# Nanobody substitutions against an actinomycete Rieske subunit

The target was the Rieske iron-sulfur subunit of the cytochrome bc1 complex from Actinomycetes, possibly just one domain of it.

Target sequence: MGLGLLAACSTGGDGGPRATPGGPLVALADVPVGGSVAVTTAAGDRIVVAQPTAGRVVAFSAICTHMRCTVAPDGELLRCPCHGSVFEAATGAVVDGPATEPLRAHPVRVEGDGVVEAST

Starting nanobody (VHH): EVQLVESGGGLVQAGESLRLSCAASGSISDALAAGWYRQPPGKQREGVAAIYKSGSTWYAESVKGRFAISKANAKNTVYLQMNSLRPEDTAVYYCKVYIGGRSYWGQGTQVTVSS

In silico complex, binder last:
Amino acid sequence: MGLGLLAACSTGGDGGPRATPGGPLVALADVPVGGSVAVTTAAGDRIVVAQPTAGRVVAFSAICTHMRCTVAPDGELLRCPCHGSVFEAATGAVVDGPATEPLRAHPVRVEGDGVVEAST
Amino acid sequence: EVQLVESGGGLVQAGESLRLSCAASGSISDALAAGWYRQPPGKQREGVAAIYKSGSTWYAESVKGRFAISKANAKNTVYLQMNSLRPEDTAVYYCKVYIGGRSYWGQGTQVTVSS
Repeated sequence: MGLGLLAACSTGGDGGPRATPGGPLVALADVPVGGSVAVTTAAGDRIVVAQPTAGRVVAFSAICTHMRCTVAPDGELLRCPCHGSVFEAATGAVVDGPATEPLRAHPVRVEGDGVVEAST
Repeated sequence: EVQLVESGGGLVQAGESLRLSCAASGSISDALAAGWYRQPPGKQREGVAAIYKSGSTWYAESVKGRFAISKANAKNTVYLQMNSLRPEDTAVYYCKVYIGGRSYWGQGTQVTVSS
């Protein structure tokens, strides 16, 4: 299905489409430069993949550090729907509380045309 | 470095309206988030409303439908329109702007709503 399914399926609090085992998390072209996209890993981890500058990717757990709701992308921000916590997509840093801790990093890298999980 | 100055607070009767203003010393067009917090007497500071660079907004459940946040980038100002005020809205209201990877806070303005 070629509907831009990964991005179109992302809604606040629901996480993103699940990656296929053995495949990339998301196509690099589907990650907005200056923004992010929600993805669920093959293992079931809800994450956001950000592209702060073209070709540079970072990712974070989408689990809000306040009460573990799932954050959703909003341009350069990640917004928690439950209590209004907000994080920077590029860094995972807290922008607005009540959360006080940054989002947990989820290492990724570019491989070919896709974004994949990375070890250390 | 951005400095924020709130104004528009005061004493009002329940059911009345107030408009808070938060004037920034520099451009806020690139701010990722701007908003209002409040600290009621004897309570922790809580988020009230936010507006994001995208134009999206967030409101605490207790103020939805009564308060409206807006931003005038050309005036470097964030506003909070507060309608149908209730005694429980009594608090010091603080403006906050997140820009350049940092949060900036105003000194606060008192809003008191008498019954």

The site combined target strand residues D74, L77, R79 and E88 with loop residues including E76, V95 and D96, giving a mostly acidic surface with hydrophobic spots. The binder met it with all three CDRs and framework residue Y37. Numbering is sequential along each chain and follows no antibody scheme. All structures and binding effects here were computed, not measured.

## Round 1: Y52→K and Y98→L

Binder Y52, in CDR2, lay against target L77, R79 and V86. Y98, in CDR3, touched target E88 and V95 and hydrogen-bonded to E88. Introduced together, Y52→K and Y98→L were a large setback for predicted binding, and the starting design remained the running best. The variant could not be placed reliably. Lysine may have been repelled by target R79, and leucine could not supply the hydrogen bond.

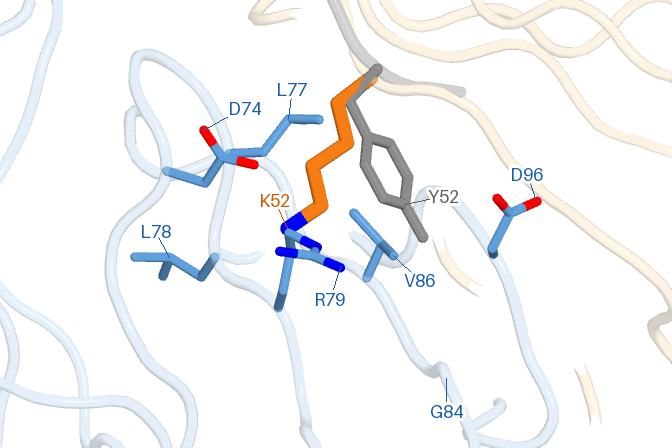
Y52→K overlaid on the earlier pose near target L77, R79 and V86, with the old side chain gray, the new one orange and target residues blue. The close-ups each come from a single predicted structure, whose polar contacts are dashed; the text follows the consensus of the predictions, so the two can differ.

## Round 2: G100→S

Binder G100, in CDR3, had no lasting contact with the target. After G100→S, the binder was expected to bind as before, and the substitution was not kept. Serine made no lasting contact either, which probably explained the indifference.

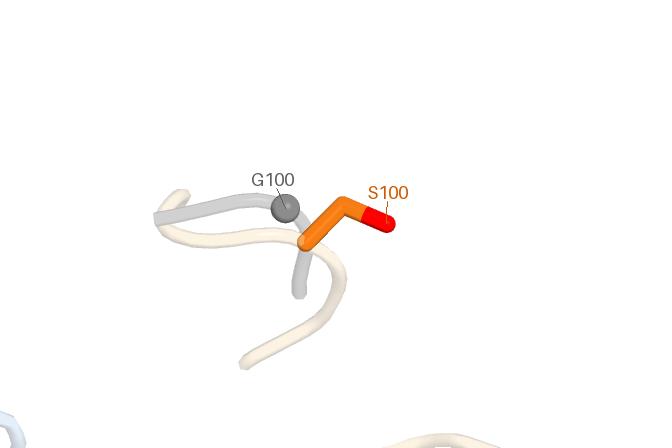
G100→S, with no target residue close enough to draw.

## Round 3: Y52→V and G101→N

Binder Y52 covered target L77, R79 and V86, while G101, in CDR3, grazed target E88. Given Y52→V and G101→N, the binder was predicted to bind far worse, and both were dropped. No dependable pose emerged. Valine may have covered too little of that patch, or the loop may have needed glycine's flexibility.

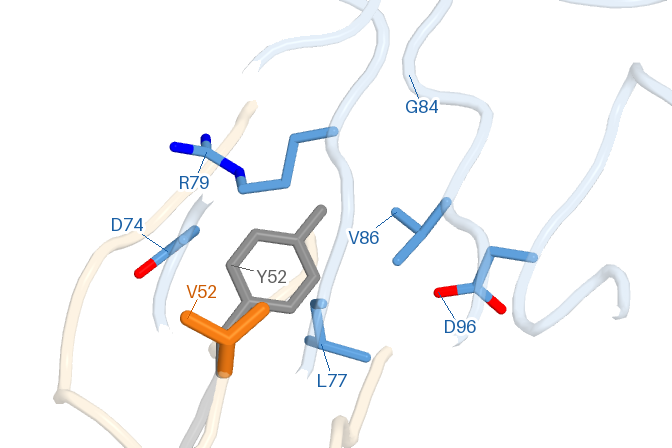
Y52→V overlaid on the earlier pose near target L77, R79 and V86.

## Round 4: A33→K

Binder A33, in CDR1, only brushed target V95 and D96. Per the model, A33→K probably lowered affinity, so alanine stayed. The variant's placement was uncertain. Although target D96 offered an opposite charge, binder K96 already paired with it, and a second lysine may have been awkward beside the hydrophobic target V95.

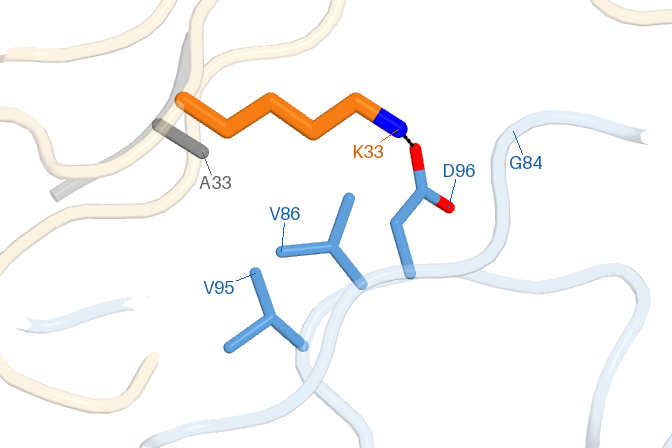
A33→K with target V86, V95 and D96.

## Round 5: L32→H and Y52→D

Binder L32, in CDR1, rested against target E76, L77 and E88, and Y52 shared the contact with L77. In our computational screen, L32→H with Y52→D was predicted to weaken binding sharply and was discarded. There was no trustworthy pose. Making both neighbors of target L77 more polar may have left it poorly covered, though neither substitution could be blamed alone.

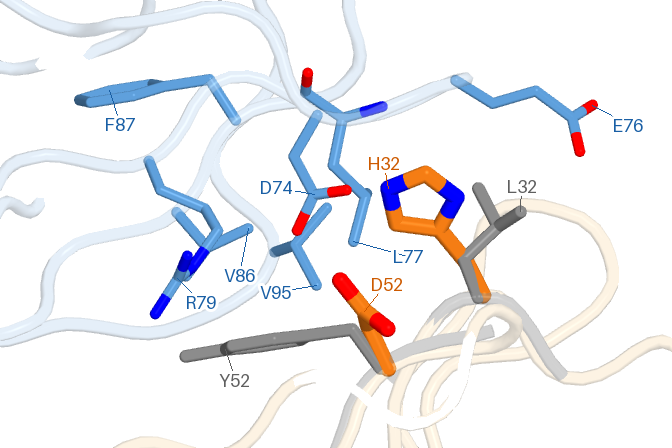
L32→H and Y52→D overlaid on the earlier pose near target E76, L77 and R79.

## Round 6: K96→Y

Binder K96, in CDR3, formed a salt bridge with target D96 and a hydrogen bond to the backbone of target V95. For the K96→Y variant, the predicted strength of binding shrank greatly, and lysine was retained. The model found no convincing arrangement, plausibly because a neutral ring could not replace the charge pair.

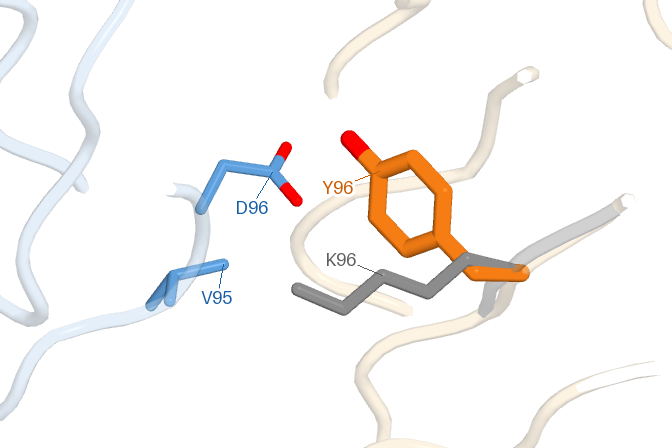
K96→Y overlaid on the earlier pose near target V95 and D96.

## Round 7: Y98→F

Binder Y98 lay against target V95 and E88 and donated a hydrogen bond to E88. Introduced into this binder, Y98→F was a major setback for modelled binding and was not kept. The pose became unreliable. Phenylalanine lacks only the hydroxyl, so the hydrogen bond probably mattered in a way the ring could not cover.

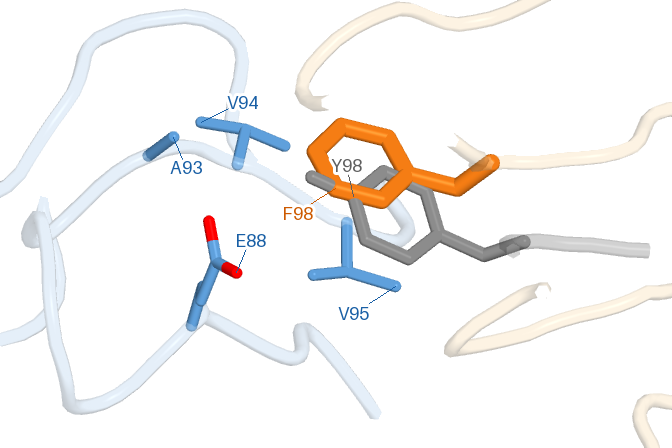
Y98→F with target E88, V94 and V95.

## Round 8: Y52→R

Binder Y52 sat against target L77, V86 and the positively charged R79. After Y52→R, the binder was predicted to bind much more loosely, so tyrosine stayed. No clear pose was found. This lone substitution suggested that a long, positive side chain was ill suited to a position facing target R79.

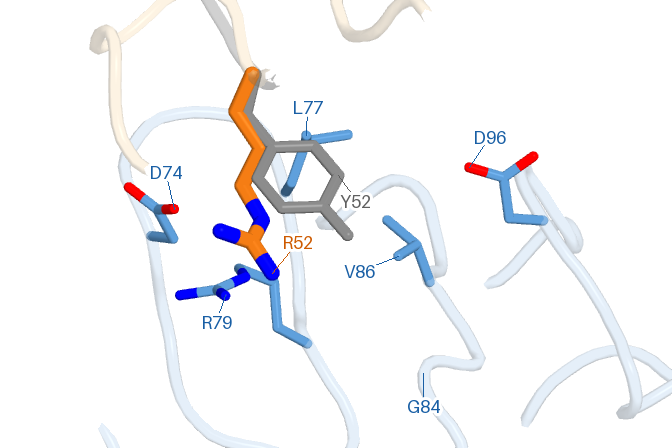
Y52→R overlaid on the earlier pose near target L77, R79 and V86.

## Round 9: L32→V and S103→R

Binder L32 spanned target E76, L77 and E88, while S103, in CDR3, lightly touched target V95. With L32→V and S103→R, the binder was expected to bind far worse, and neither was kept. Its position on the target was unresolved. Valine may have been too short, or arginine too bulky beside target V95.

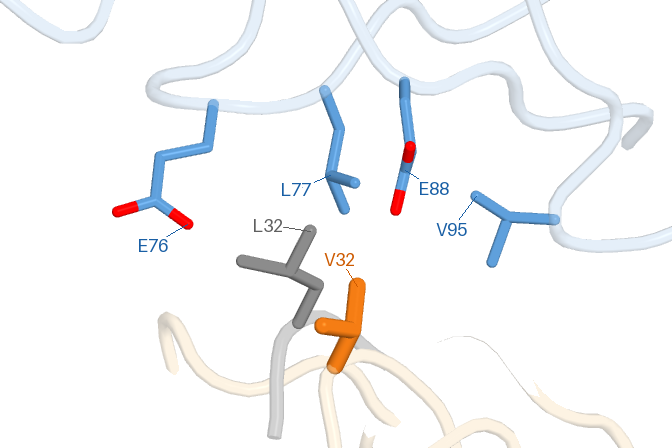
L32→V with target E76, L77 and E88.

## Round 10: K96→V

Binder K96 engaged both the charge of target D96 and the backbone of target V95. Per the model, K96→V probably lowered affinity a great deal, and it was rejected. Again no reliable pose resulted. A valine side chain can make neither interaction, which with round 6 pointed to lysine's charged tip as the important feature.

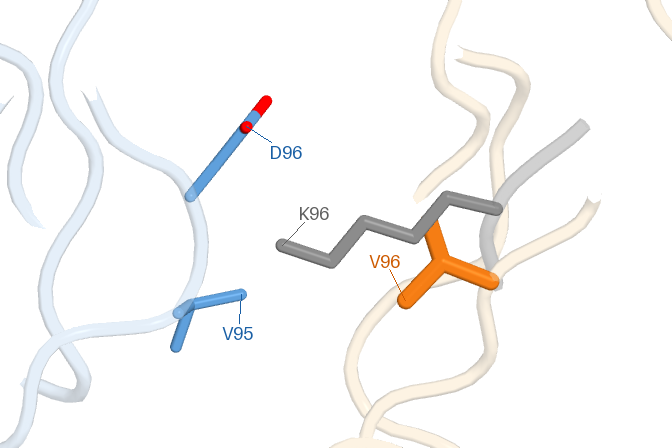
K96→V with target V95 and D96.

## Round 11: A33→S and Y52→D

Binder A33 skimmed target V95 and D96, and Y52 contacted target L77, R79 and V86. In our computational screen, A33→S with Y52→D was predicted to weaken binding, leaving the running best unchanged. The variant could not be positioned with confidence. Possibly the tyrosine's hydrophobic contact was lost with nothing to make up for it.

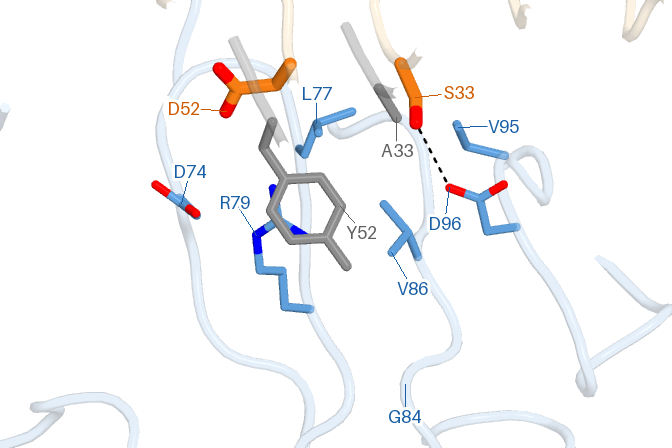
Y52→D and A33→S with target L77, R79, V95 and D96.

## Round 12: W58→Y and R102→K

Binder W58, in CDR2, leaned on target H83 and G84, while R102, in CDR3, had no stable contact. For the variant with W58→Y and R102→K, the predicted strength of binding persisted, and the pair was not adopted. Y58 only grazed target R79 and G84, and K102 stayed clear. Binder Y52 gained a hydrogen bond to target D96, while Y98 stopped nestling against target E88. Gains and losses may have cancelled.

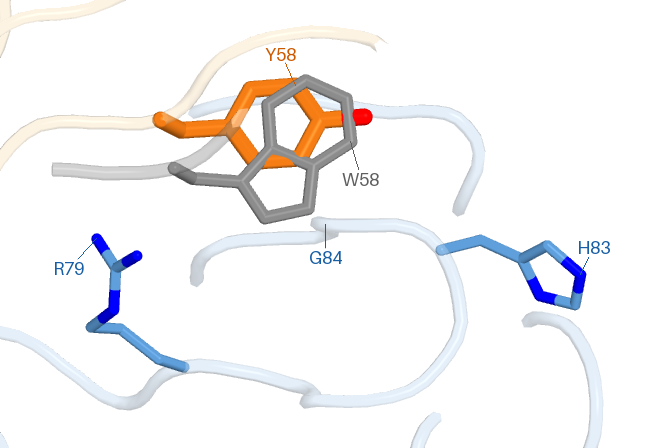
W58→Y with target R79, H83 and G84.

## Round 13: S103→N

Binder S103 made only glancing contact with target V95. Introduced into the starting design, S103→N was a neutral change for predicted binding and was not carried forward. The longer asparagine hydrogen-bonded to the backbone of target V95, but this brought no evident benefit here.

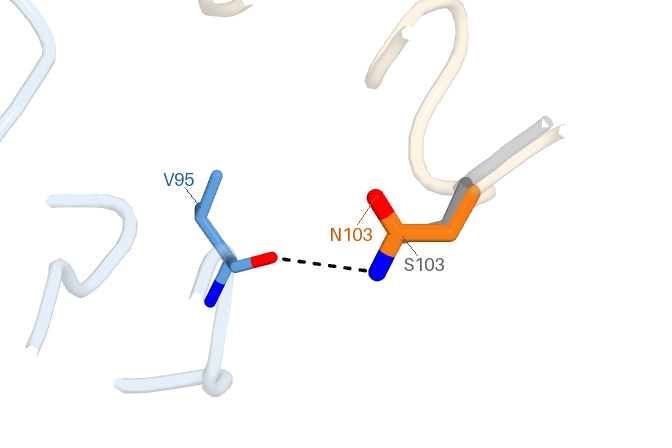
S103→N with target V95.

## Round 14: L32→K and Y98→S

Binder L32 and Y98 both contacted target E88, with L32 also reaching target E76 and L77, and Y98 reaching target V95. After L32→K and Y98→S, the binder was expected to bind much more loosely, and both were discarded. No credible pose remained. Lysine's charge did not rescue a variant that probably lost hydrophobic contact, and serine was likely too short to reach target E88.

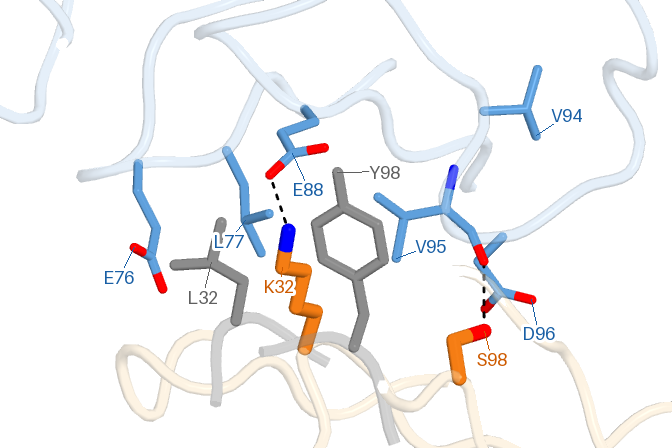
L32→K and Y98→S with target E76, L77, E88 and V95.

## Round 15: S54→N and G101→V

Binder S54, in CDR2, hydrogen-bonded to target D74, and G101 just reached target E88. Given S54→N and G101→V, the binder was predicted to bind far worse, so neither was kept. Its placement was indeterminate. As in round 3, a side chain at binder position 101 may have crowded the interface, but glycine was never replaced alone.

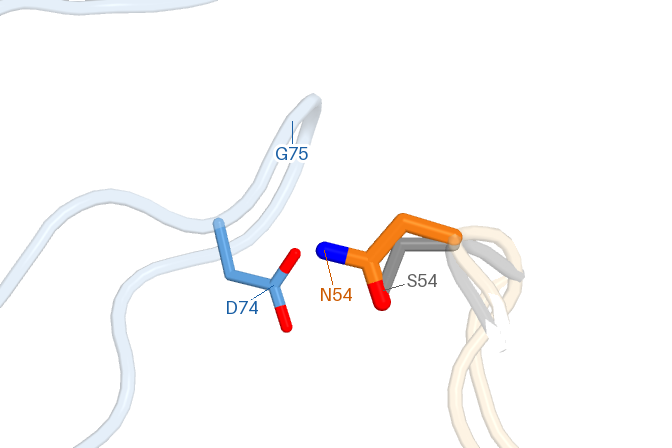
S54→N overlaid on the earlier pose near target D74 and G75.

## Round 16: A33→L and W58→K

Binder A33 had minimal contact with target V95 and D96, and W58 rested on target H83 and G84. Per the model, A33→L with W58→K probably boosted affinity, and this variant became the running best.

L33 fitted against target V95 and D96, and K58 hydrogen-bonded to the backbone of target G84. Binder Y37 added close contact with target D96, while S54 lost its hydrogen bond to target D74. Leucine plausibly filled space that alanine had left, without the charge of the lysine in round 4, but the gain belonged to the pair.

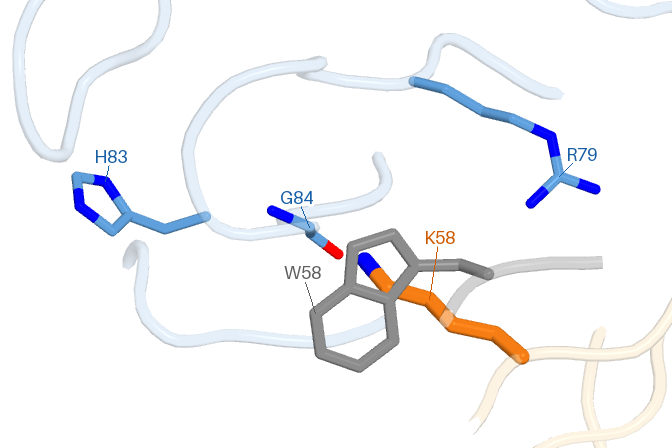
W58→K with target R79, H83 and G84.

## Round 17: Y52→D and G100→S

In the running best, binder Y52 lay against target L77 and R79, and G100 had no persistent contact. In our computational screen, Y52→D with G100→S was predicted to strengthen binding, and both were carried forward.

S100 still made no steady contact, and D52 sat near the like-charged target D74. Binder K58 gave up its hydrogen bond to target G84 and settled against target R79, another like charge, while L33 lost its close fit with target D96. These contacts did not explain the gain. Aspartate may have offset the positive charge of binder K58 and target R79. Since Y52→D had been part of losing pairs in rounds 5 and 11, any benefit probably depended on its neighbors.

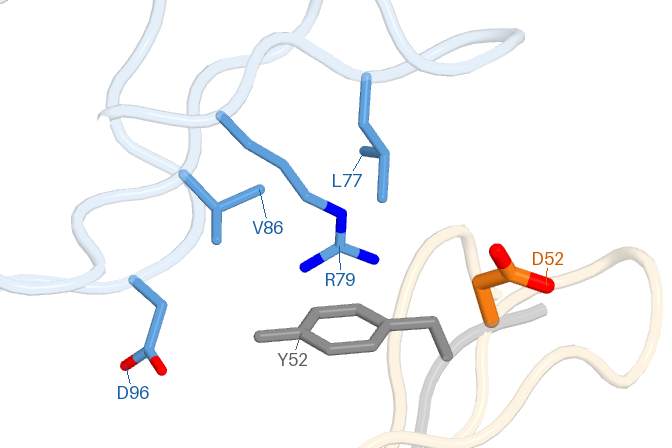
Y52→D with target L77, R79, V86 and D96.

## Round 18: S103→N

Binder S103 still only brushed target V95. For the S103→N variant, the predicted strength of binding grew, making it the running best. N103 hydrogen-bonded to the backbone of target V95, which probably helped secure CDR3 against that loop. The same bond had formed without benefit in round 13, so the surrounding substitutions seemed to matter, though the contacts did not show how.

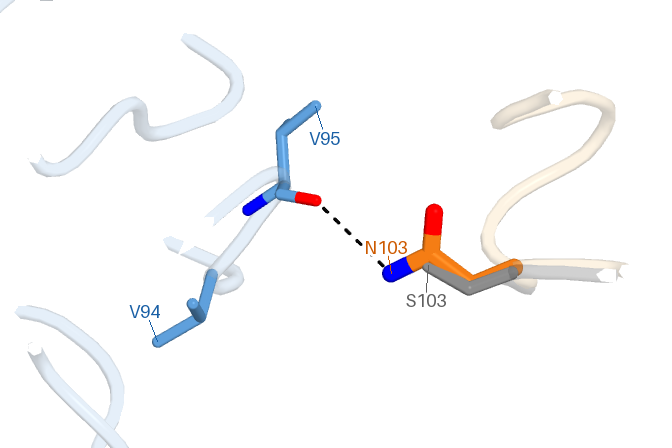
S103→N with target V94 and V95.

## Round 19: S56→G and R102→K

Binder S56, in CDR2, had originally hydrogen-bonded to target D74, but by now neither it nor R102 held a stable contact. Introduced together, S56→G and R102→K were a neutral change for predicted binding and were not kept. Neither new residue engaged the target consistently, which likely explained the result.

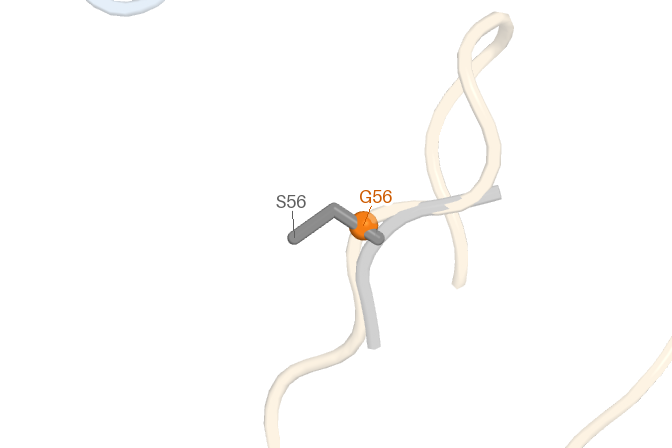
S56→G, with no target residue close enough to draw.

## The design with A33→L, Y52→D, W58→K, G100→S and S103→N

The best design overall came from round 18. It was predicted to bind far better than the start, with moderate confidence in its interface.

Final nanobody: EVQLVESGGGLVQAGESLRLSCAASGSISDALLAGWYRQPPGKQREGVAAIDKSGSTKYAESVKGRFAISKANAKNTVYLQMNSLRPEDTAVYYCKVYISGRNYWGQGTQVTVSS

In the final model, binder D52 formed a salt bridge with target R79, and L33 lay against both target V95 and D96. Like charges remained close between binder D52 and target D74, and between binder K58 and target R79.

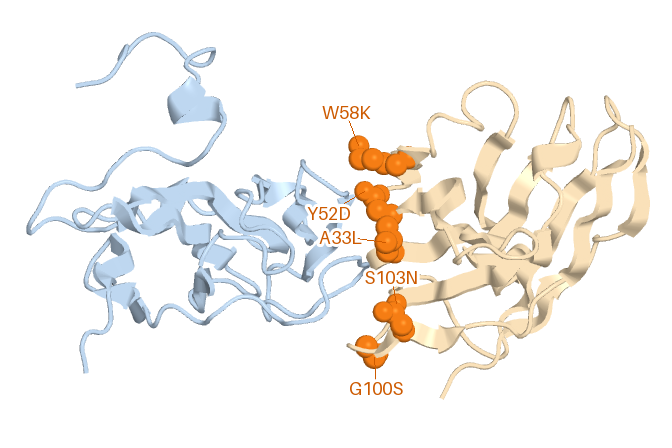
The whole final complex, with the target pale blue, the binder pale orange and side chains that differ from the start as orange spheres.

## What this target wants from a binder

The predictions most clearly favored two CDR3 residues: lysine at 96, to engage target D96 and the V95 backbone, and tyrosine at 98, with its hydroxyl on target E88. Binder Y37 also hydrogen-bonded to target D96, and K53 formed a salt bridge with target E76, but neither was varied.

Leucine was favored at binder position 32, over target L77, and at 33, against target V95, although both lessons came from paired substitutions. With L33 and K58 present, the predictions also favored a design with aspartate at 52, facing target R79, and then asparagine at 103, bonded to the target V95 backbone. Binder positions 100 and 102, and 56 in the later design, appeared to tolerate modest changes.

The predictions argued against removing the charge at binder position 96 or the hydroxyl at 98, against positive side chains at 33 or 52 in the starting design, and more tentatively against replacing L32 or G101. Despite the acidic site, they favored charge placed for a specific partner over simply adding lysine or arginine.